Scientist: The target is a DUF6883 domain-containing protein from Opitutae.

Target sequence: MELPSKENCYVDERKVTDYLLNTSQMPAAAKARFFISCGFTLDEWPELARALKAHGQTQCVVGTTESAYGAKYEIEGPLKCPDSRSPVVRSVWQIDKDELAPRLITAYPVLK

Starting minibinder sequence: GFSYERFSRDTLRARAEGDVRELSRLLVEHIRYLKRRGASREELLIAASLLYDVKYDPGFKEVPEEEFERGLRRLMRAIQ

A model of the two together, with the target as the first chain:
């Protein structure tokens, strides 16, 4: 199963710069440290945005939640990182009711 | 008990309604479940970070800072 409307999926700038790459306070810093350890940087934040967009477009749906409020899709698979690693990441996408394009909600490593 | 199906549905609703207090409550329940299953501190922090979804959602109205900070304190206490 694929993310619906995957070609239109988008990643908001503030989601990346102020949340996913935010090292200034917990608990956000835990995710930020992960992405930084893979070679992503705040100065080149669009590289993470592009990697997450590609992740949503190319990896498999592993979970769906549908309701009157919209639909949420969990995508899981390797994320291409600047340091040549491809850790398994889950990205979460949402299509609001009456909206077409999936937007990134969050992403995090799949840990053991 | 905790159910991922119910959690996923309820968080979707809470985010759609901008209900930071309910989202915080749901995230605390998830953290408590993960602790019972032996989750690491890193896993708990990652789970708690979902509260930031409402703060940085482009379609979302301004989040009351006091409610966000209260929710964050609840989550950090639950991780402890």
């Amino acid at each position: 199963m694929e993310l619906p409307s995957k070609e239109n999926c988008y990643v908001d700038e503030r989601k990346v710069t102020d949340y996913l790459l935010n090292t200034s306070q917990m608990p956000a810093a835990a995710k930020a440290r992960f992405f930084i350890s893979c070679g992503f940087t705040l100065d080149e934040w669009p590289e993470l945005a592009r990697a997450l967009k590609a992740h949503g477009q190319t990896q498999c749906v592993v979970g769906t939640t549908e309701s009157a409020y919209g639909a949420k899709y969990e995508i899981e698979g390797p994320l291409k990182c600047p340091d040549s690693r491809s850790p398994v990441v889950r990205s979460v996408w949402q299509i609001d009711k009456d909206e077409l394009a999936p937007r990134l909600i969050t992403a995090y490593p799949v840990l053991k | 008990g905790f159910s991922y199906e119910r959690f996923s549905r309820d968080t979707l609703r809470a985010r759609a309604e901008g209900d930071v207090r309910e989202l915080s409550r749901l995230l605390v329940e998830h953290i408590r479940y993960l602790k019972r299953r032996g989750a690491s501190r890193e896993e708990l922090l990652i789970a708690a970070s979902l509260l930031y979804d409402v703060k940085y959602d482009p379609g979302f109205k301004e989040v009351p800072e006091e409610e966000f900070e209260r929710g964050l304190r609840r989550l950090m206490r639950a991780i402890q």

All structures and binding effects here are computed predictions, with no experimental test behind them.

The first round is D53T. On the binder's third helix, Asp53 hydrogen-bonds to target Tyr19 and rests against it. What does threonine do?

Colleague: It brings a large predicted loss, and no reliable binding arrangement emerges. Threonine can form hydrogen bonds, but it probably cannot reproduce the charge and geometry of aspartate's carboxylate.

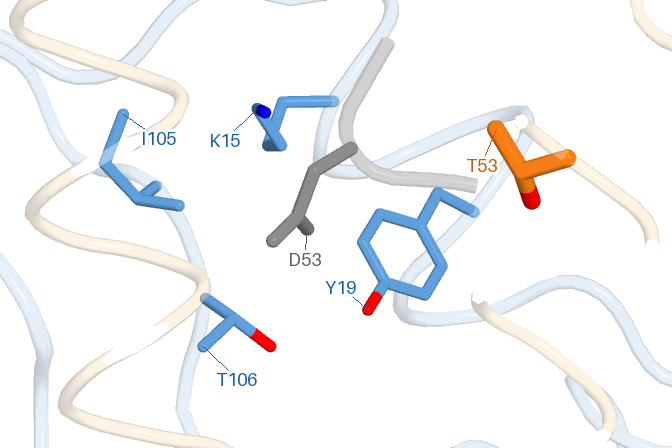
D53T laid onto the earlier pose, with the old side chain gray, the new one orange, and target Lys15, Tyr19, Ile105 and Thr106 blue. Only one of the repeated predictions is pictured each time, with dashes for its possible hydrogen bonds; the discussion ignores those that don't recur across predictions.

Scientist: Ala16, on the binder's first helix, touches target Tyr69. How does A16L compare with the parent sequence?

Colleague: It ranks worse, so alanine stays. Leu16 lies against target Thr65 and Lys72 instead, while binder Phe60 meets target Ile105. Accommodating the larger side chain may cost more than these contacts return.

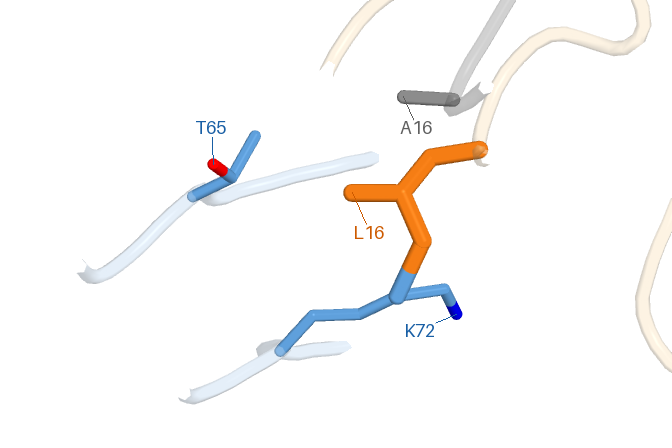
A16L near target Thr65 and Lys72, with the old binder laid onto the new pose.

Scientist: On the same helix, Ser8 hydrogen-bonds to target Thr65 and Lys72. What about S8R?

Colleague: That variant is expected to be a much weaker binder, and its placement on the target becomes uncertain. Arginine may crowd the site, and its positive charge could repel Lys72.

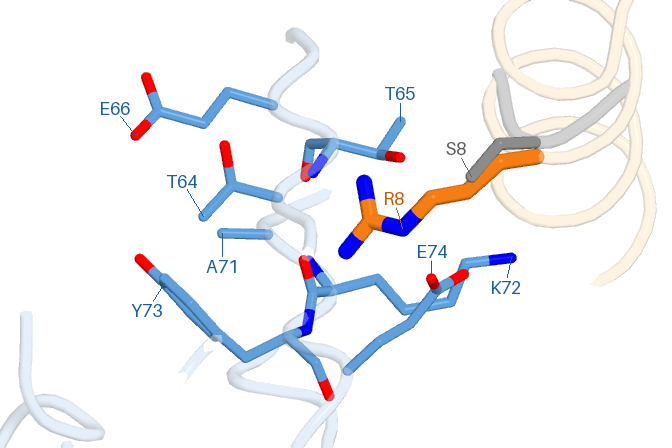
S8R laid onto the earlier pose, near target Thr65, Glu66, Lys72 and Glu74.

Scientist: D53L returns to the binder aspartate that bonds to and leans on target Tyr19. How does leucine fare?

Colleague: Predicted affinity is far lower, with no dependable pose. Leucine branches at the same point as aspartate but has no polar tip, which suggests that filling the space is insufficient.

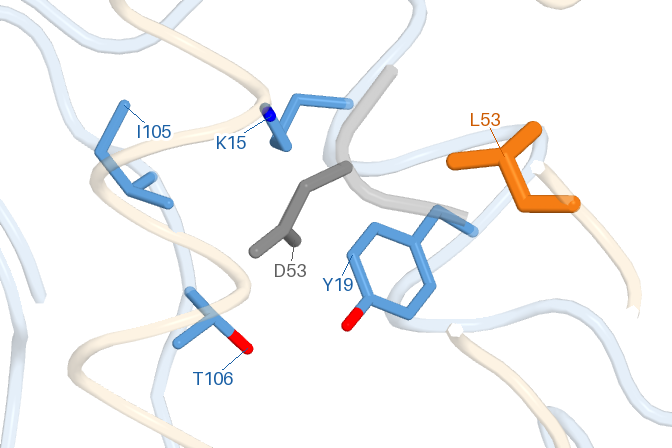
D53L laid onto the earlier pose, beside target Lys15, Tyr19, Ile105 and Thr106.

Scientist: Leu45, on the binder's third helix, sits against target Met26, Pro27 and Ala30. What happens with L45I?

Colleague: It is predicted to be harmless but no improvement, so the parent sequence keeps leucine. Isoleucine retains Met26 and Pro27 while giving up Ala30. An equally large hydrocarbon side chain apparently covers this nonpolar patch well enough.

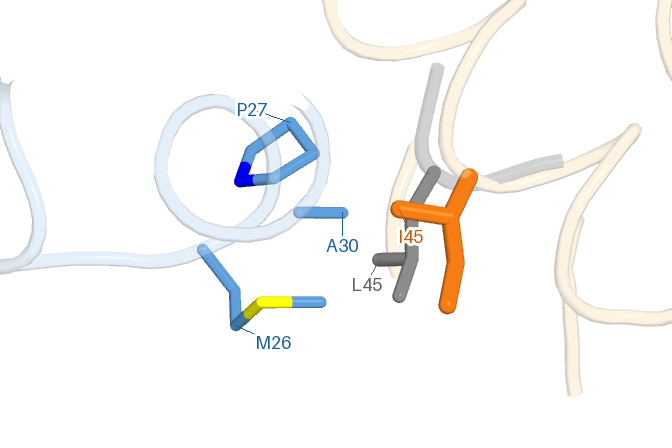
L45I with target Met26, Pro27 and Ala30.

Scientist: And L45V, replacing the same leucine on that patch?

Colleague: It ranks far worse. Valine touches target Pro27 and Ala30 but misses Met26. The binder also shifts, and its Tyr56 loses contact with target Asp18. Since isoleucine also branches close to the backbone, the likelier problem is valine's shorter reach.

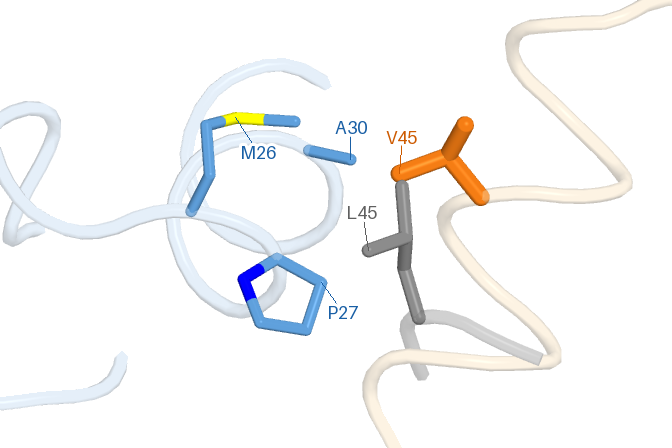
L45V with target Met26, Pro27 and Ala30.

Scientist: D53R puts arginine in place of the binder aspartate bonded to target Tyr19. What is the prediction?

Colleague: A large predicted loss, with no convincing complex. Reversing the charge near target Lys15 may contribute. But threonine, leucine and arginine all remove the carboxylate, so its absence is the simplest shared explanation.

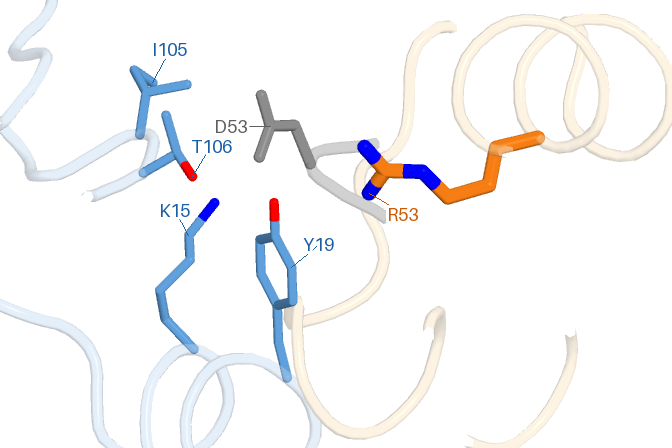
D53R laid onto the earlier pose, among target Lys15, Tyr19, Ile105 and Thr106.

Scientist: Arg15, on the binder's first helix, hydrogen-bonds to target Gln94, touches Ile105 and lies near the similarly charged Arg103. What does R15H do?

Colleague: Predicted affinity is about unchanged, and the substitution is not kept. Histidine still touches Ile105, and binder Leu12 gains contact with target Glu66. Losing the Gln94 bond may be offset by relief from repulsion with Arg103.

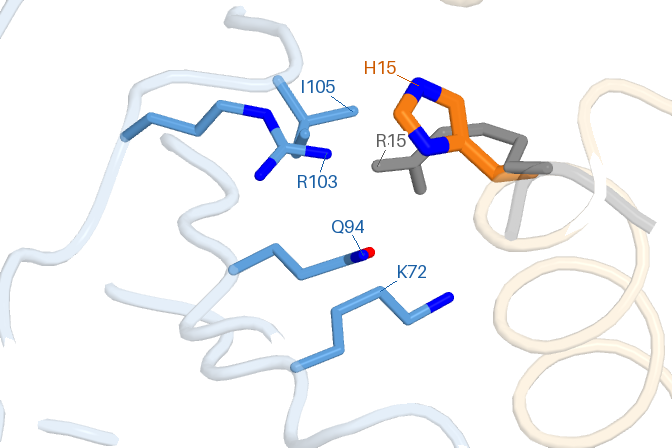
R15H with target Lys72, Gln94, Arg103 and Ile105.

Scientist: Glu43, on the binder's third helix, rests against target Leu111. How about E43Q?

Colleague: It is predicted to be very harmful, leaving the binder without a well-defined placement. The Leu111 contact does not explain this, since glutamine is nearly the same size. The negative charge may matter, perhaps because target Lys112 is nearby.

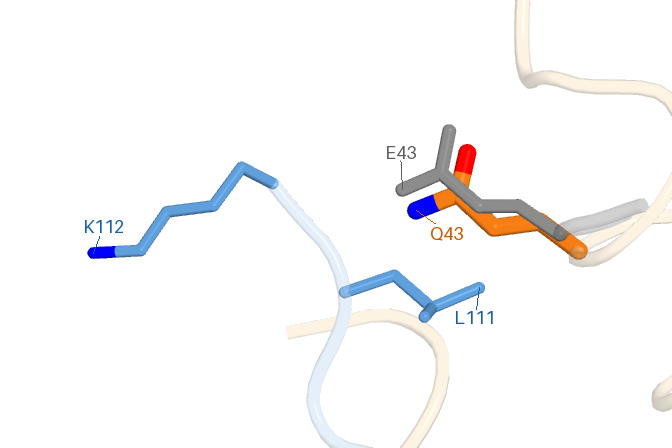
E43Q laid onto the earlier pose, near target Leu111 and Lys112.

Scientist: Its neighbor, binder Glu42, makes no consistent contact with the target. What comes of E42V?

Colleague: It ranks about level with the parent sequence, which stays as it is. Valine finds no lasting partner either, so this position seems to contribute little in the current pose.

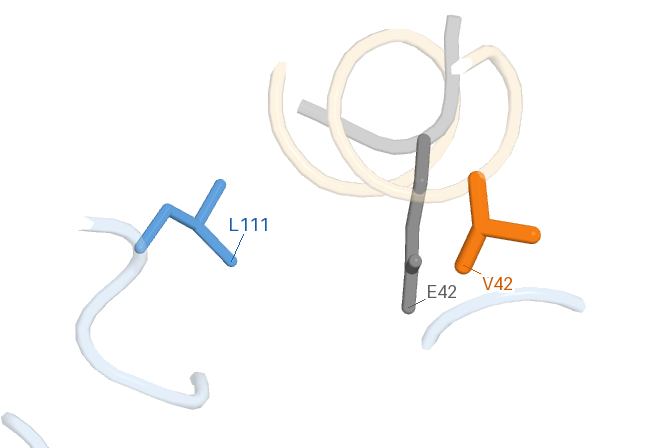
E42V with target Leu111.

Scientist: S8A removes the hydroxyl from the binder serine that bonds to target Thr65 and Lys72. What follows?

Colleague: Predicted affinity is much lower, and the binder cannot be placed reliably. Alanine is too small for crowding to be a likely cause. Taken with arginine, it points to a need for serine's hydrogen bonding.

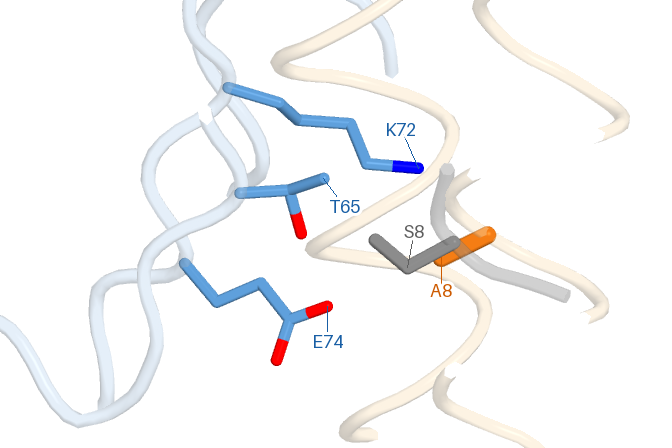
S8A laid onto the earlier pose, beside target Thr65, Lys72 and Glu74.

Scientist: Asp57, in the loop after the binder's third helix, forms a salt bridge with target Arg103. What does D57W give?

Colleague: A large predicted loss. The binder adopts a different pose, with tryptophan against target Pro27, Ala30, Lys31 and Tyr108. That new packing apparently cannot make up for the salt bridge and the original arrangement.

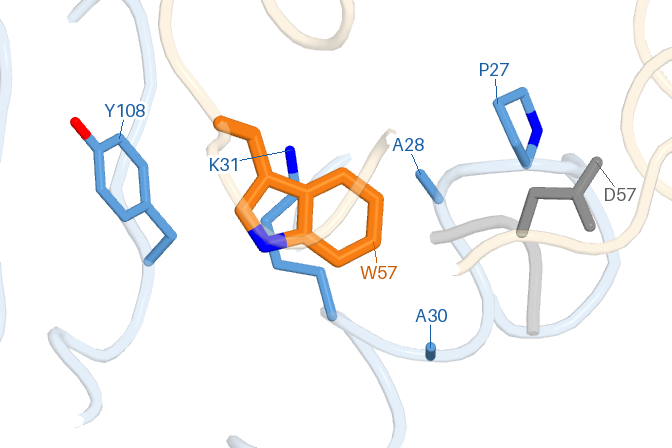
D57W near target Pro27, Ala30, Lys31 and Tyr108, with the old binder laid onto the new pose.

Scientist: Leu50, on the binder's third helix, only grazes target Tyr19, Lys31 and Thr106. How does L50F do?

Colleague: It is expected to be a stronger binder and becomes the parent sequence. Phenylalanine settles against target Ile105 and Thr106, and binder Asp53 gains a backbone-mediated hydrogen bond with target Lys15. Binder Tyr52 and Tyr56 lose contact with target Ala28 and Asp18, respectively. The larger ring probably fills space that leucine leaves open in this pose.

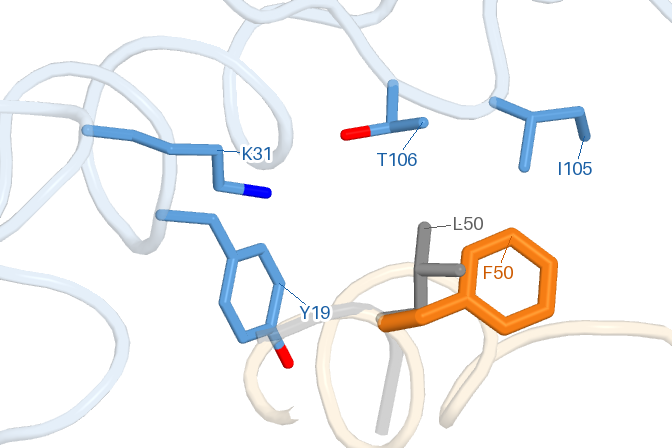
L50F with target Tyr19, Lys31, Ile105 and Thr106.

Scientist: With Phe50 in place, binder Asp57 still pairs with target Arg103. What does D57W do in this background?

Colleague: It ranks far worse and is dropped. Tryptophan now lies against target Gln94, Arg103 and Ile105. The binder's third helix adds contacts with target Lys31 and Leu111, but binder Ala16 and Glu17 both let go of target Tyr69. In both backgrounds, a bulky ring seems a poor exchange for the charge pair.

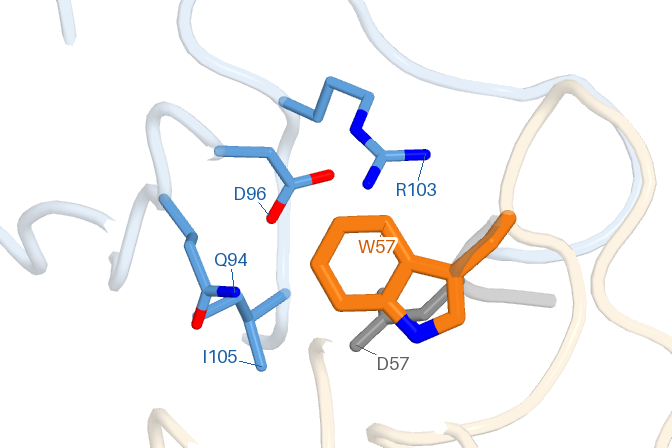
D57W near target Gln94, Asp96, Arg103 and Ile105, with the old binder laid onto the new pose.

Scientist: Glu17, on the binder's first helix, hydrogen-bonds to target Tyr69. What about E17D, which shortens it by one carbon?

Colleague: That is a predicted gain, and it joins Phe50 in the parent sequence. Asp17 itself has no consistent target contact, but the binder shifts. Its Tyr4 reaches target Val110 and Lys112, its Ser8 trades target Thr65 and Lys72 for Glu74, and its Arg13 leaves Tyr69. The benefit looks indirect: releasing Tyr69 may let the binder settle into a better fit.

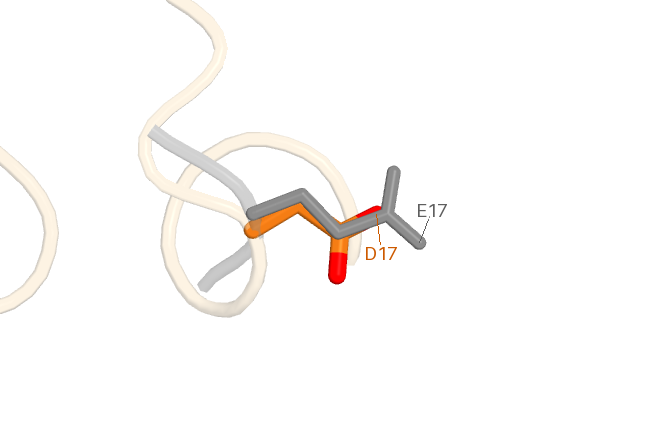
E17D with the old binder laid onto the new pose and no target residue close enough to draw.

Scientist: In this arrangement, Arg13 on the binder's first helix hydrogen-bonds to target Thr65. What is the effect of R13A?

Colleague: It is predicted to be very harmful, so arginine stays. Alanine has no stable partner, and binder Tyr4, His30 and Pro58 lose target Lys112, Leu111 and Tyr69, respectively. Binder Arg15 gains a salt bridge with target Glu74, and binder Ser49 gains packing with target Lys31, evidently without compensating. The long reach of Arg13 may help hold the shifted arrangement together.

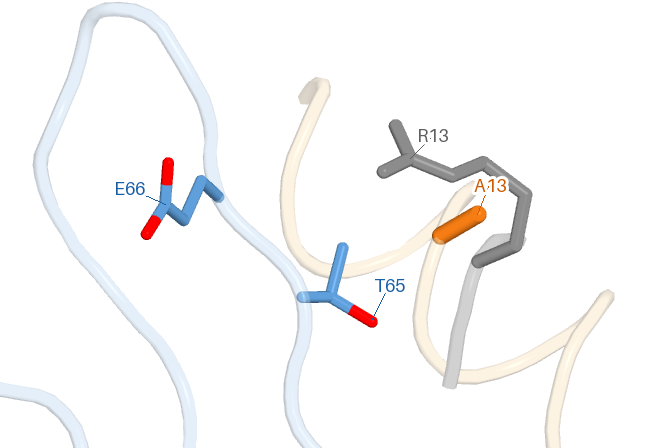
R13A with target Thr65 and Glu66.

Scientist: Ile46, on the binder's third helix, nestles among target Ala30, Pro109 and Leu111. How does I46D fare?

Colleague: Predicted affinity is far lower, and the parent sequence stands. Aspartate makes no lasting contact, and the pose moves. Binder Tyr4 loses target Val110 and Lys112, and binder Ser8 loses target Glu74. Binder Leu12 meets target Tyr69, while binder Arg15 bonds to target Gln94 but again nears Arg103. Burying a charge in a nonpolar patch is probably too costly, since nothing there replaces the water around it.

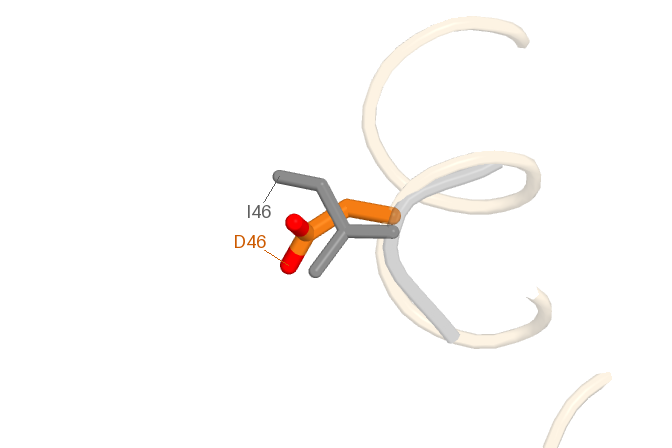
I46D with the old binder laid onto the new pose and no target residue near enough to show.

Scientist: Binder Phe50 now lies against target Tyr108. What happens with F50L, restoring the original residue?

Colleague: It ranks better and is kept. Leucine also touches Tyr108, binder Glu43 regains target Leu111, and binder Pro58 moves from target Tyr69 to Arg103. Position 50 faces a different surface since the shift, so the ring that helped earlier may now be more bulk than the site needs.

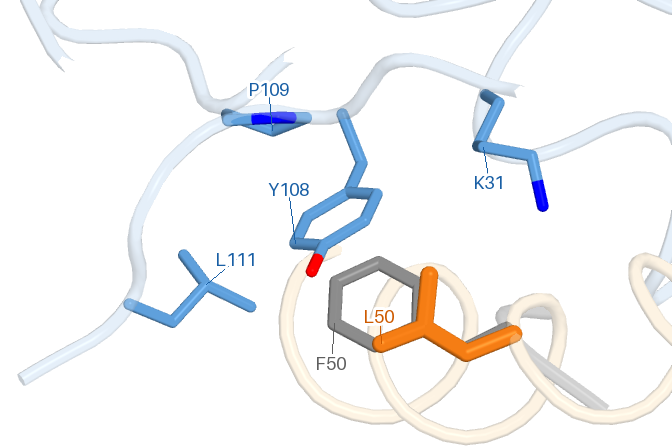
F50L with target Lys31, Tyr108, Pro109 and Leu111.

Scientist: Which design is best overall?

Colleague: The one from that round. It ranks far better than the start, yet differs only by E17D, because position 50 has returned to leucine.

Final sequence: GFSYERFSRDTLRARADGDVRELSRLLVEHIRYLKRRGASREELLIAASLLYDVKYDPGFKEVPEEEFERGLRRLMRAIQ

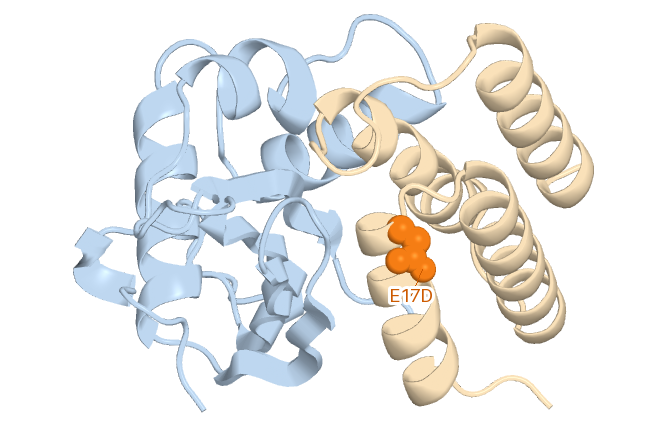
The whole final complex, with the target pale blue, the binder pale orange, and the changed side chain, Asp17, as orange spheres.

Scientist: So what does this target want from a binder?

Colleague: The predictions favor nonpolar packing flanked by well-placed polar groups. In the confidently modeled final complex, binder Leu45 covers target Met26, and binder Ile46 covers target Ala30, Pro109 and Leu111. Leucine or isoleucine suits position 45, whereas valine there or aspartate at 46 is strongly disfavored. Binder Tyr52 and Tyr56 also lie against target Tyr19, though no substitution probes them.

Aspartate is favored at binder positions 53 and 57. Asp53 ends up bonded to target Tyr19 and Thr106 and paired with Lys31, while Asp57 pairs with target Lys72. Binder Ser8 and Arg13 supply hydrogen bonds to target Arg90 and Thr65, respectively. Every replacement tried at these four positions is a large predicted loss, as is glutamine in place of binder Glu43.

The predictions also favor alanine over leucine at binder position 16, and aspartate over glutamate at 17. Preferences can depend on the pose, however. Position 50 favors phenylalanine before the shift and leucine afterward, and binder Glu42, once dispensable, ends in a salt bridge with target Arg33. Avoid trading polar anchors for bulk, and recheck earlier choices whenever the binder moves.